Minibinder against anthranilate synthase: candidate by candidate

The target is anthranilate synthase, which catalyses the first step of tryptophan biosynthesis; the chain used here may be only one domain of it.

Target sequence: MEKPTVRVLFIDNFDSFTYNLVDEFAKRHCPTKVYRADTPLEELKKAAQEFGAQLLVLSPGPGNPDTAGVTLSAIDAFKGQLPILGVCLGHQAIVQYFGGVISHAPEVMHGKPSRITHNGRGLFEGLENPLQVGRYHSLAAVKMPDCLETTAEFEGIIMGANHKTLPIYGVQFHPESILTPTGGRIIENMLAIASAFKQNQ

Starting minibinder, 72 residues: DEEEKLFELDERLNDSYSEAYNTAERYLDEEKVFKVVRELAEYKDEIKKNPKEHYDYDIPKEKIEEIVKKYQ

Predicted complex (target, then binder):
Amino acid sequence: MEKPTVRVLFIDNFDSFTYNLVDEFAKRHCPTKVYRADTPLEELKKAAQEFGAQLLVLSPGPGNPDTAGVTLSAIDAFKGQLPILGVCLGHQAIVQYFGGVISHAPEVMHGKPSRITHNGRGLFEGLENPLQVGRYHSLAAVKMPDCLETTAEFEGIIMGANHKTLPIYGVQFHPESILTPTGGRIIENMLAIASAFKQNQ
Amino acid sequence: DEEEKLFELDERLNDSYSEAYNTAERYLDEEKVFKVVRELAEYKDEIKKNPKEHYDYDIPKEKIEEIVKKYQ
């Protein structure tokens, strides 16, 4: 099956996982551009236009959404314009942007696999349930806004979300991690979503 | 234990991606930088197939520097 070609713009929150995540898209023949989270929003908007971005990816990173540089502003600027995927910190930024609450998870997770349950749709289409994922986080969504739906959880902890009407998706776990053996399938599902959005523009 | 070894391996892989990118971007254009990063992905793919056989695997800075030079 021919793989979709999607031009992917990354916001890097200064995280060691960013280029591992970039490679998951690059190995699937996606042109990629990476901008650090301290890039001014207007520069990022111009770059996205000149690049012809078809997917925005919000990287993992330290801290919380309020300290994630341009990430919240980029969600505001790009929502409804192109699909958005948020990973870990990026997922938390999506939840917070839409009015949810990010707070401390019941325990800090550093590299332990968890078997999450999920809804089998969107990013989780065709995946095993429960699904093994790698987690590296101390914060999580503790309250979801009405416009987002929870798509995955582990022991009451929200592990995934998507917007009910916009092509905006988030996962708390790391699909790029070797602790997430089938994380490539999640990447492929996101690319299929982005490709379908491109064809409807 | 096995979980801690898997975590340490994952961490070493992530550190290798960051090191490769940071080294390559000093010398190479963006297209070639991603070629360097992509060569590391072959190691990740092999490790994912059978992680237990690769717990002591590491990619030293010298290897990353060799890959960068290949694209100069």
């Amino acid at each position: 099956m021919e793989k979709p070609t999607v031009r992917v713009l990354f916001i890097d929150n200064f995280d060691s996982f960013t280029y591992n995540l970039v490679d998951e898209f690059a190995k699937r023949h996606c042109p990629t551009k990476v901008y650090r989270a301290d890039t001014p929003l207007e520069e990022l908007k111009k770059a996205a236009q000149e690049f012809g971005a078809q997917l925005l990816v919000l990287s993992p990173g330290p801290g919380n959404p309020d300290t994630a540089g341009v990430t919240l502003s980029a969600i505001d600027a790009f929502k409804g314009q192109l699909p958005i995927l948020g990973v870990c910190l990026g997922h938390q930024a999506i939840v917070q942007y839409f009015g949810g609450v990010i707070s401390h998870a019941p325990e800090v997770m550093h590299g332990k696999p968890s078997r999450i349950t999920h809804n089998g749709r969107g990013l989780f289409e065709g995946l095993e349930n429960p699904l093994q994922v790698g987690r590296y986080h101390s914060l999580a969504a503790v309250k979801m806004p009405d416009c987002l739906e929870t798509t995955a959880e582990f022991e009451g902890i929200i592990m995934g979300a998507n917007h009910k009407t916009l092509p905006i998706y988030g996962v708390q776990f790391h699909p790029e991690s070797i602790l997430t053996p089938t994380g490539g399938r999640i990447i492929e599902n996101m690319l299929a979503i982005a490709s379908a959005f491109k064809q409807n523009q | 234990d096995e979980e801690e070894k898997l975590f340490e391996l994952d961490e070493r892989l992530n550190d290798s991606y960051s090191e490769a990118y940071n080294t390559a971007e000093r010398y190479l254009d963006e297209e070639k930088v991603f070629k360097v990063v992509r060569e590391l992905a072959e190691y990740k793919d092999e490790i994912k197939k059978n992680p237990k056989e690769h717990y002591d695997y590491d990619i030293p800075k010298e290897k990353i520097e060799e890959i960068v030079k290949k694209y100069q």

The binder lies across a mixed surface of the target. One part is a greasy loop patch around I178 and L179, next to S177 and E176. Close by are Y136 and the loop running from H110 to P113. The rest is a helical stretch from F17 to K27, which offers aromatic rings (F17, Y19), a polar N20 and charges of both signs (D23, E24, K27), with T32 and K33 at its far edge.

Two binder helices do the work. In helix 1 of the starting design, L6, L9 and L13 pack against the target's I178, F7 covers H110, G111 and Y136, and D10 hydrogen-bonds to Y136, S177 and the backbone of I178. Further along, N14, Y17 and Y21 meet F17, Y19, N20 and D23. In helix 2, E30 pairs with K33, F34 packs on V22, T32 and V34, R38 pairs with D23, and D45 pairs with K27, while K44 and K48 reach the residues between the two areas.

Every structure and every outcome below is computed: the binding calls come from how the interface looks in predicted structures, and nothing has been measured. Each candidate is compared with the running best, which at first is the starting design.

The first candidate carries a single mutation, L9Y. Its affinity probably sinks far below the running best, which stays as it is. L9 is a helix 1 residue packed on the target's I178. With tyrosine there, the model gives no pose that can be trusted, so no new contact can be read. A likely reason is that a bulkier ring with a polar hydroxyl suits this greasy spot less well than leucine.

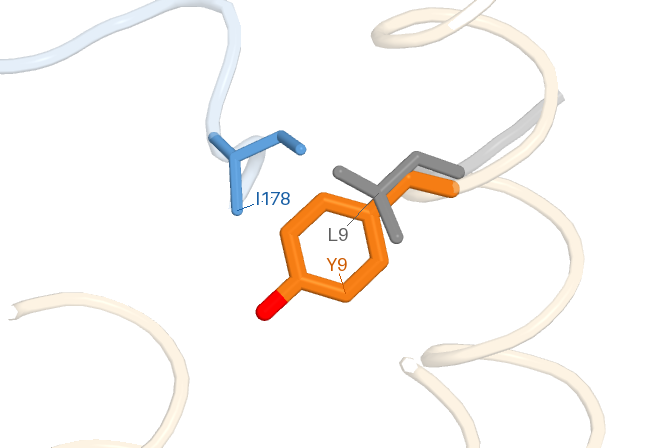
Close-up of L9Y with the target's I178; the old side chain is gray, the new one orange and the target blue. Here and below, any dashes link polar atoms that lie close in one sampled model; a bond that most other predictions lack is treated as absent in the text.

The second candidate combines L9K and D10E. For binding to the target, the pair is predicted to be harmful, and the running best is kept. L9 packs on I178, while its neighbour D10 hydrogen-bonds to Y136, S177 and the backbone of I178. The variant's placement is too uncertain to show what replaces these contacts. Lysine probably puts a charge where the target offers grease; D10E keeps the charge but lengthens the chain, and its share of the loss can't be separated.

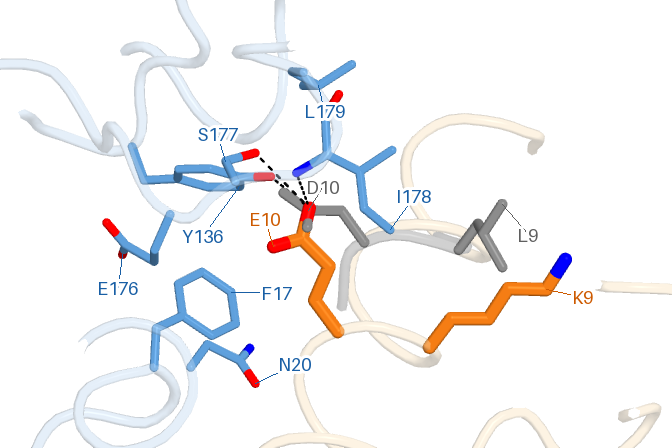
Close-up of D10E and L9K, with the target's F17, N20, Y136, E176, S177, I178 and L179.

The third candidate has L6F, E30M and I47M. On this prediction, the three together would make binding much weaker, so the running best is unchanged. L6 packs on I178 and L179, E30 forms a salt bridge with the target's K33, and I47 has only a marginal contact with I178. The modelled complex is not reliable enough to trace the new side chains. One plausible cost is E30M, since methionine has no charge to offer K33, but the trial doesn't isolate it.

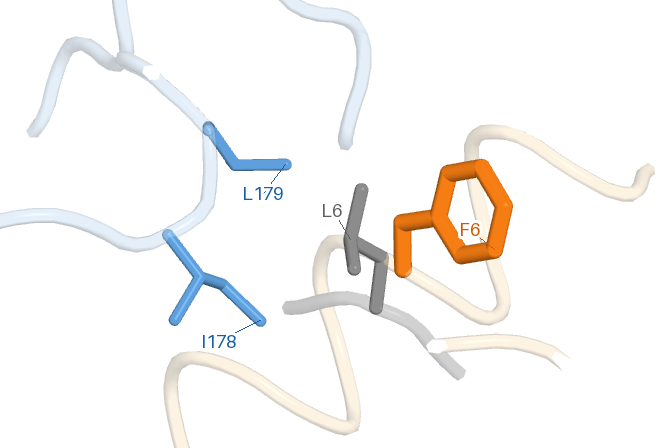
Close-up of L6F, with the target's I178 and L179.

The fourth candidate changes two basic residues of helix 2, R38N and K44R. As a variant of the running best, it is predicted to be a far weaker binder of the target, and it is dropped. R38 pairs with D23 and packs on K27; K44 hydrogen-bonds to N20 and to the backbone of E176, and pairs with E24. No dependable pose comes back. R38N removes the positive charge facing D23, which may matter, whereas K44R keeps its charge. The two effects remain entangled.

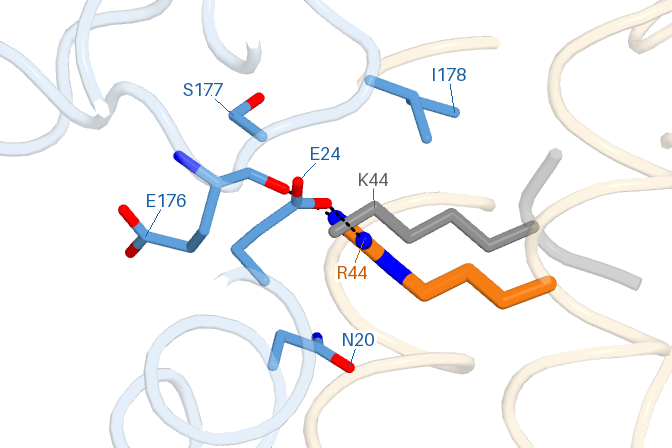
Close-up of K44R, with the target's N20, E24, E176, S177 and I178.

The fifth candidate combines F7Y, L9V and E30I. Computationally, the binder carrying them bound unfavorably compared with the running best, which stands. Here the contacts are readable. Y7 still covers H110, G111 and Y136 and adds a hydrogen bond to H110, and V9 still packs on I178. I30, however, has no steady partner, so the salt bridge to K33 is gone. L6 also loses I178, and F34 loses V34. The added hydrogen bond evidently doesn't make up for the losses, of which the missing charge pair is a likely part.

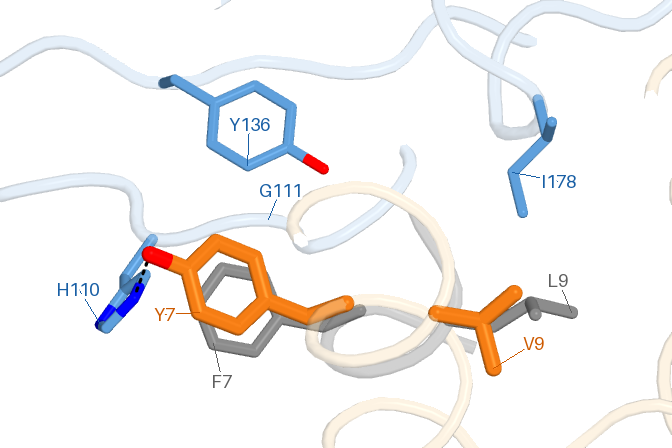
Close-up of F7Y and L9V, with the target's H110, G111, Y136 and I178.

The sixth candidate carries Y21V, R38K and K48R. Its affinity probably sinks far below the running best, so nothing is carried forward. Y21 stacks against and hydrogen-bonds to the target's Y19, R38 pairs with D23, and K48 packs on I178 and P181 while bonding to the backbone of P181. The variant's own pose is not trustworthy. R38K and K48R preserve charge, whereas Y21V discards both the ring and the hydroxyl that meet Y19, so it is a reasonable suspect, though unproven.

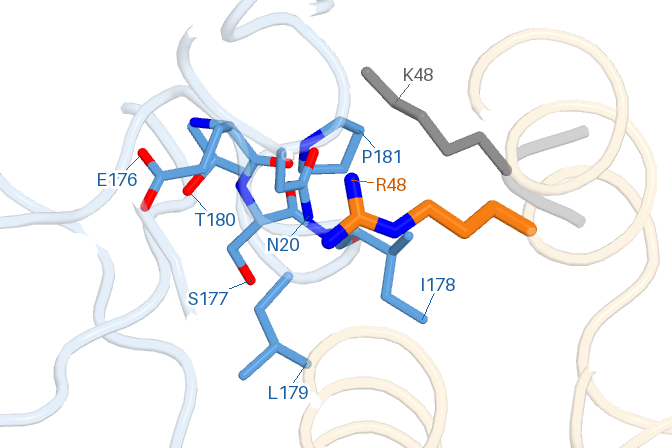
Close-up of K48R, with the variant laid onto the earlier design's pose, and the target's N20, E176, S177, I178, L179, T180 and P181.

The seventh candidate has L9F and F34M. For binding to the target, this pair is predicted to be strongly harmful, and the running best remains. L9 sits on I178 in helix 1; F34 packs on V22, T32 and V34 in helix 2. Both replacements are still hydrophobic, so polarity can't explain the drop. The larger ring at position 9 may fit poorly against I178, but the unsettled pose gives no direct evidence.

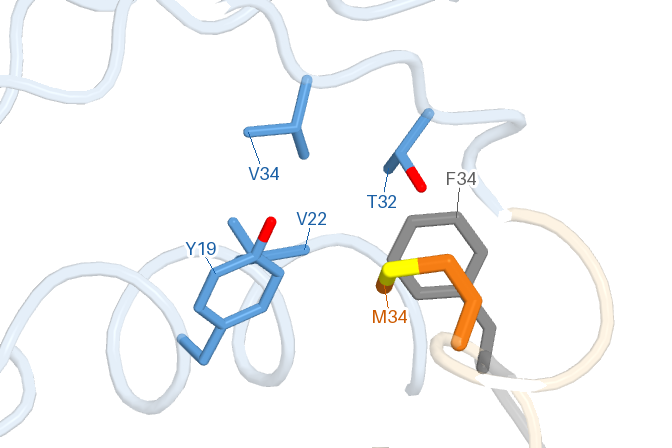
Close-up of F34M, with the target's Y19, V22, T32 and V34.

The eighth candidate combines L9H and L13F. On this prediction, they would make binding much weaker, and the design is set aside. Both leucines pack on the target's I178 in the running best. Neither new side chain can be placed with confidence. Histidine is more polar than leucine and phenylalanine is larger, so both could disturb the same small greasy contact; which one does more harm is unknown.

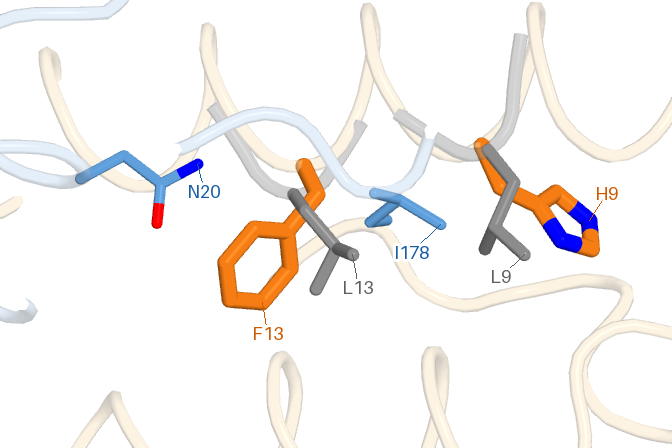
Close-up of L9H and L13F, with the target's N20 and I178.

The ninth candidate changes two acids to hydrophobics, E25L and E30V. As a variant of the running best, it is predicted to be a weaker binder of the target, so it isn't kept. E25 only grazes the target's R36, while E30 holds the salt bridge to K33. Neither L25 nor V30 keeps a steady contact. The likely reason is lost charge pairing at this basic edge, mostly at position 30, where the real contact was.

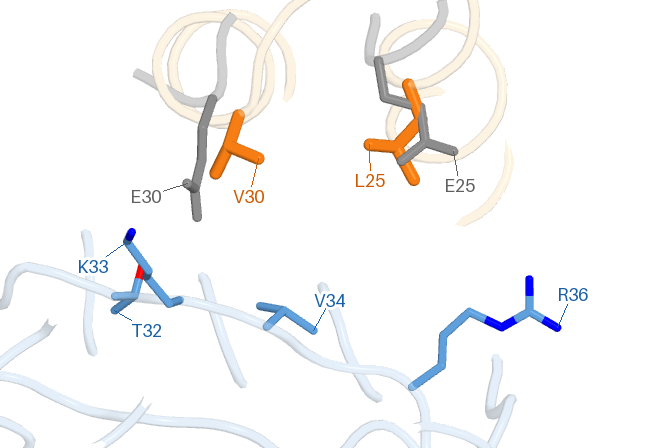
Close-up of E30V and E25L, with the target's T32, K33, V34 and R36.

The tenth candidate makes two mutations in helix 2, V37L and A41S. Computationally, the binder carrying them bound favorably compared with the running best, and it takes over that role. L37 packs on the target's D23 much as V37 did. A41 hardly met D23, whereas S41 hydrogen-bonds to it. F34 lets go of V34. The new hydrogen bond is the clearest gain and may explain the result, but V37L came along with it.

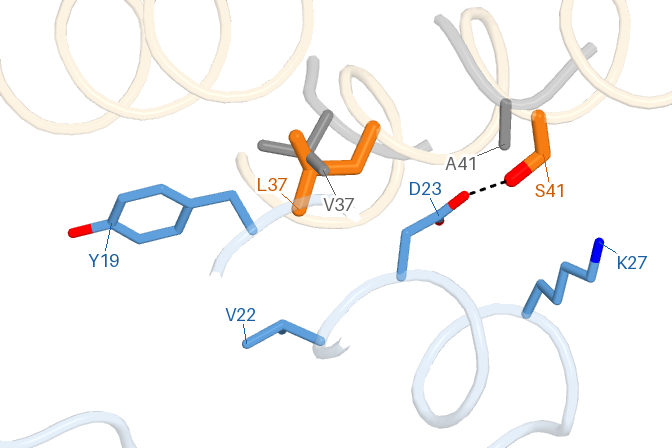
Close-up of V37L and A41S, with the target's Y19, V22, D23 and K27.

The eleventh candidate tests L13W alone. Its affinity probably sinks far below the running best, which is retained. L13 now makes only a slight contact with I178, and W13 packs on it properly. E3 also gains packing on P113. But L6 and L9 both lose I178. The large ring seems to take the place of the two leucines rather than add to them, a poor exchange.

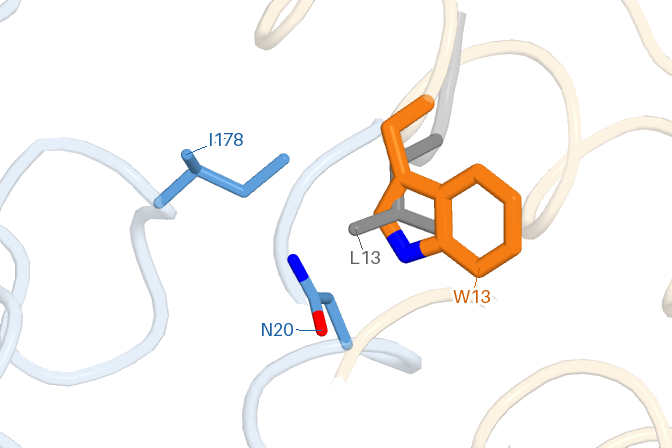
Close-up of L13W, with the target's N20 and I178.

The twelfth candidate carries L9E, N14L and Y21H. For binding to the target, the set is predicted to be strongly harmful, and the running best holds. L9 packs on I178, N14 packs on F17 and hydrogen-bonds to N20, and Y21 packs on Y19. The new arrangement can't be modelled with confidence. L9E probably brings a charge to a greasy patch, and N14L gives up the group that bonds to N20; either could contribute.

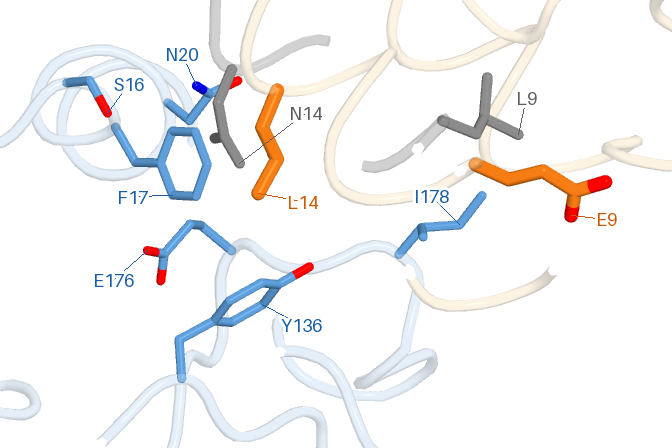
Close-up of N14L and L9E, with the target's S16, F17, N20, Y136, E176 and I178.

The thirteenth candidate combines L9Y, N14A and Y17H. On this prediction, the three would make binding much weaker, and they are discarded. Y17 packs on Y19, N20 and D23 and hydrogen-bonds to D23, so this set alters much of helix 1's contact surface. Again the pose is unreliable. L9Y was already predicted to be damaging by itself, so the trial says little about N14A or Y17H.

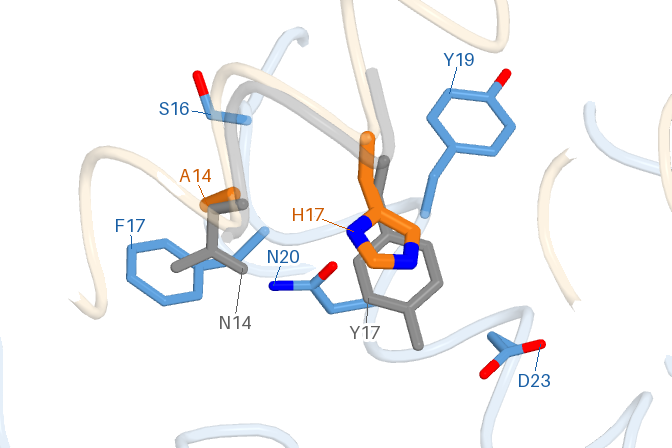
Close-up of Y17H and N14A, with the target's S16, F17, Y19, N20 and D23.

The fourteenth candidate has E11I, E30D and F34Q. As a variant of the running best, it is predicted to be a stronger binder of the target, and becomes the new running best. E11 had no steady contact; I11 packs on the target's F17. D30 keeps the salt bridge to K33. Q34 merely grazes T32, giving up the packing of F34 on V22, A26 and T32. E3 gains a salt bridge with K112. The greasy contact at F17 is a likely benefit, though the three mutations aren't separated.

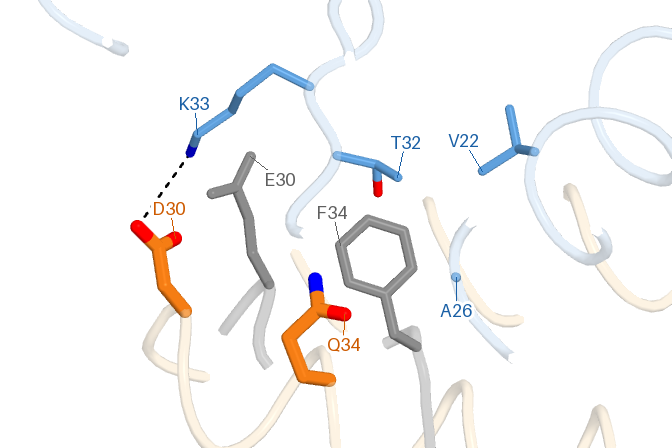
Close-up of F34Q and E30D, with the target's V22, A26, T32 and K33.

The fifteenth candidate is the single mutation K44F. Computationally, the binder carrying it bound favorably compared with the running best, and it is carried forward. K44 had a hydrogen bond to N20 and a salt bridge with D23, yet F44 has no steady contact with the target at all. Nearby, I11 adds packing on Y136 and K48 picks up a hydrogen bond to N20, while E3 loses K112. F44's own contacts don't explain the gain; the shifts around it may.

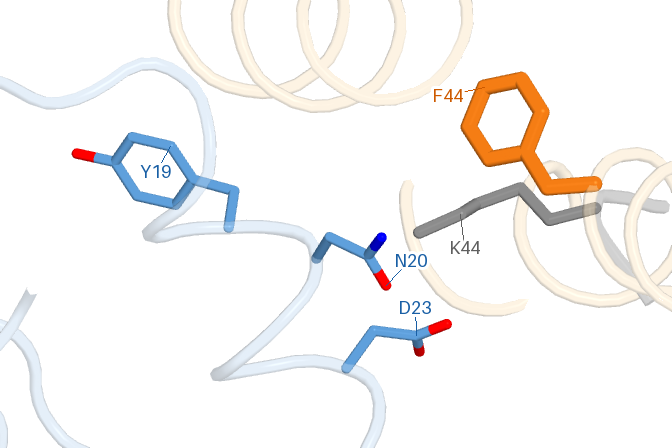
Close-up of K44F, with the target's Y19, N20 and D23.

The sixteenth candidate combines S16A, D45S and K52E. Its affinity probably sinks far below the running best, which stays in place. S16 and K52 touch nothing steadily before or after. D45 pairs with the target's K27, although it also sits near the like-charged D23, and S45 makes no steady contact. N14 gains packing on the target's S16, but K48 loses I178. The lost charge pair with K27 is the likeliest cause.

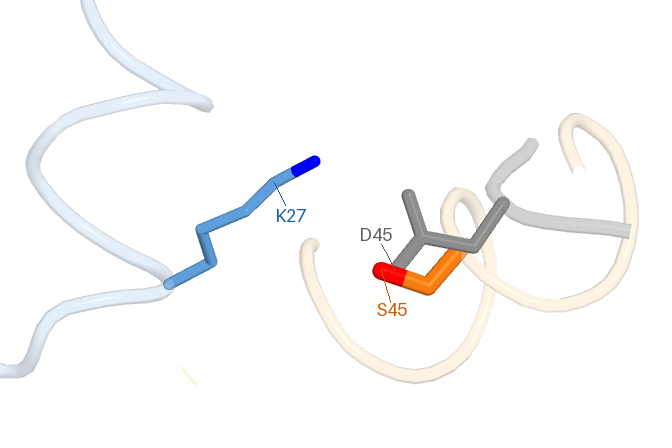
Close-up of D45S, with the target's K27.

The overall best is therefore the fifteenth candidate, predicted to bind far better than the starting design. It carries E11I, E30D, F34Q, V37L, A41S and K44F.

Final sequence: DEEEKLFELDIRLNDSYSEAYNTAERYLDDEKVQKVLRELSEYFDEIKKNPKEHYDYDIPKEKIEEIVKKYQ

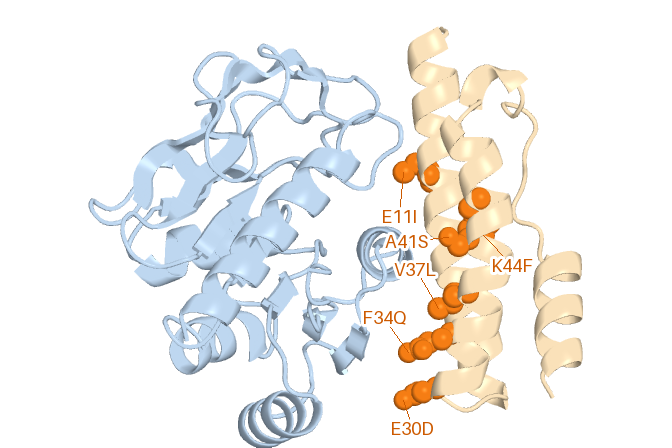
The whole final complex, with the target pale blue, the binder pale orange and the side chains that differ from the start as orange spheres.

What this target wants, as far as the predictions go, is a compact greasy contact on I178 flanked by well-placed polar and charged groups. Position 9 favors leucine: tyrosine alone is predicted to be much worse, and every other replacement tried there sat in a losing combination. Position 13 also favors leucine over tryptophan, a reminder that one bigger contact can cost two good ones. L6 and F7 complete this greasy surface, and D10 supplies hydrogen bonds beside it. At position 11, a hydrophobic chain that reaches F17 and Y136 looks useful.

Along the target's helix, the best design keeps N14 for N20, Y17 for D23 and Y21 for Y19, with S41 adding a hydrogen bond to D23. An acid at position 30 suits K33: aspartate appears in a winning set, while methionine, isoleucine and valine appear only in losing ones. D45 toward K27 and K48 toward E24 and N20 are also worth keeping, though neither was tested alone. Positions 34 and 44 look more tolerant, since the best design gives up most of their direct contact. The things to avoid are bulk or charge against I178, and uncharged side chains opposite K33.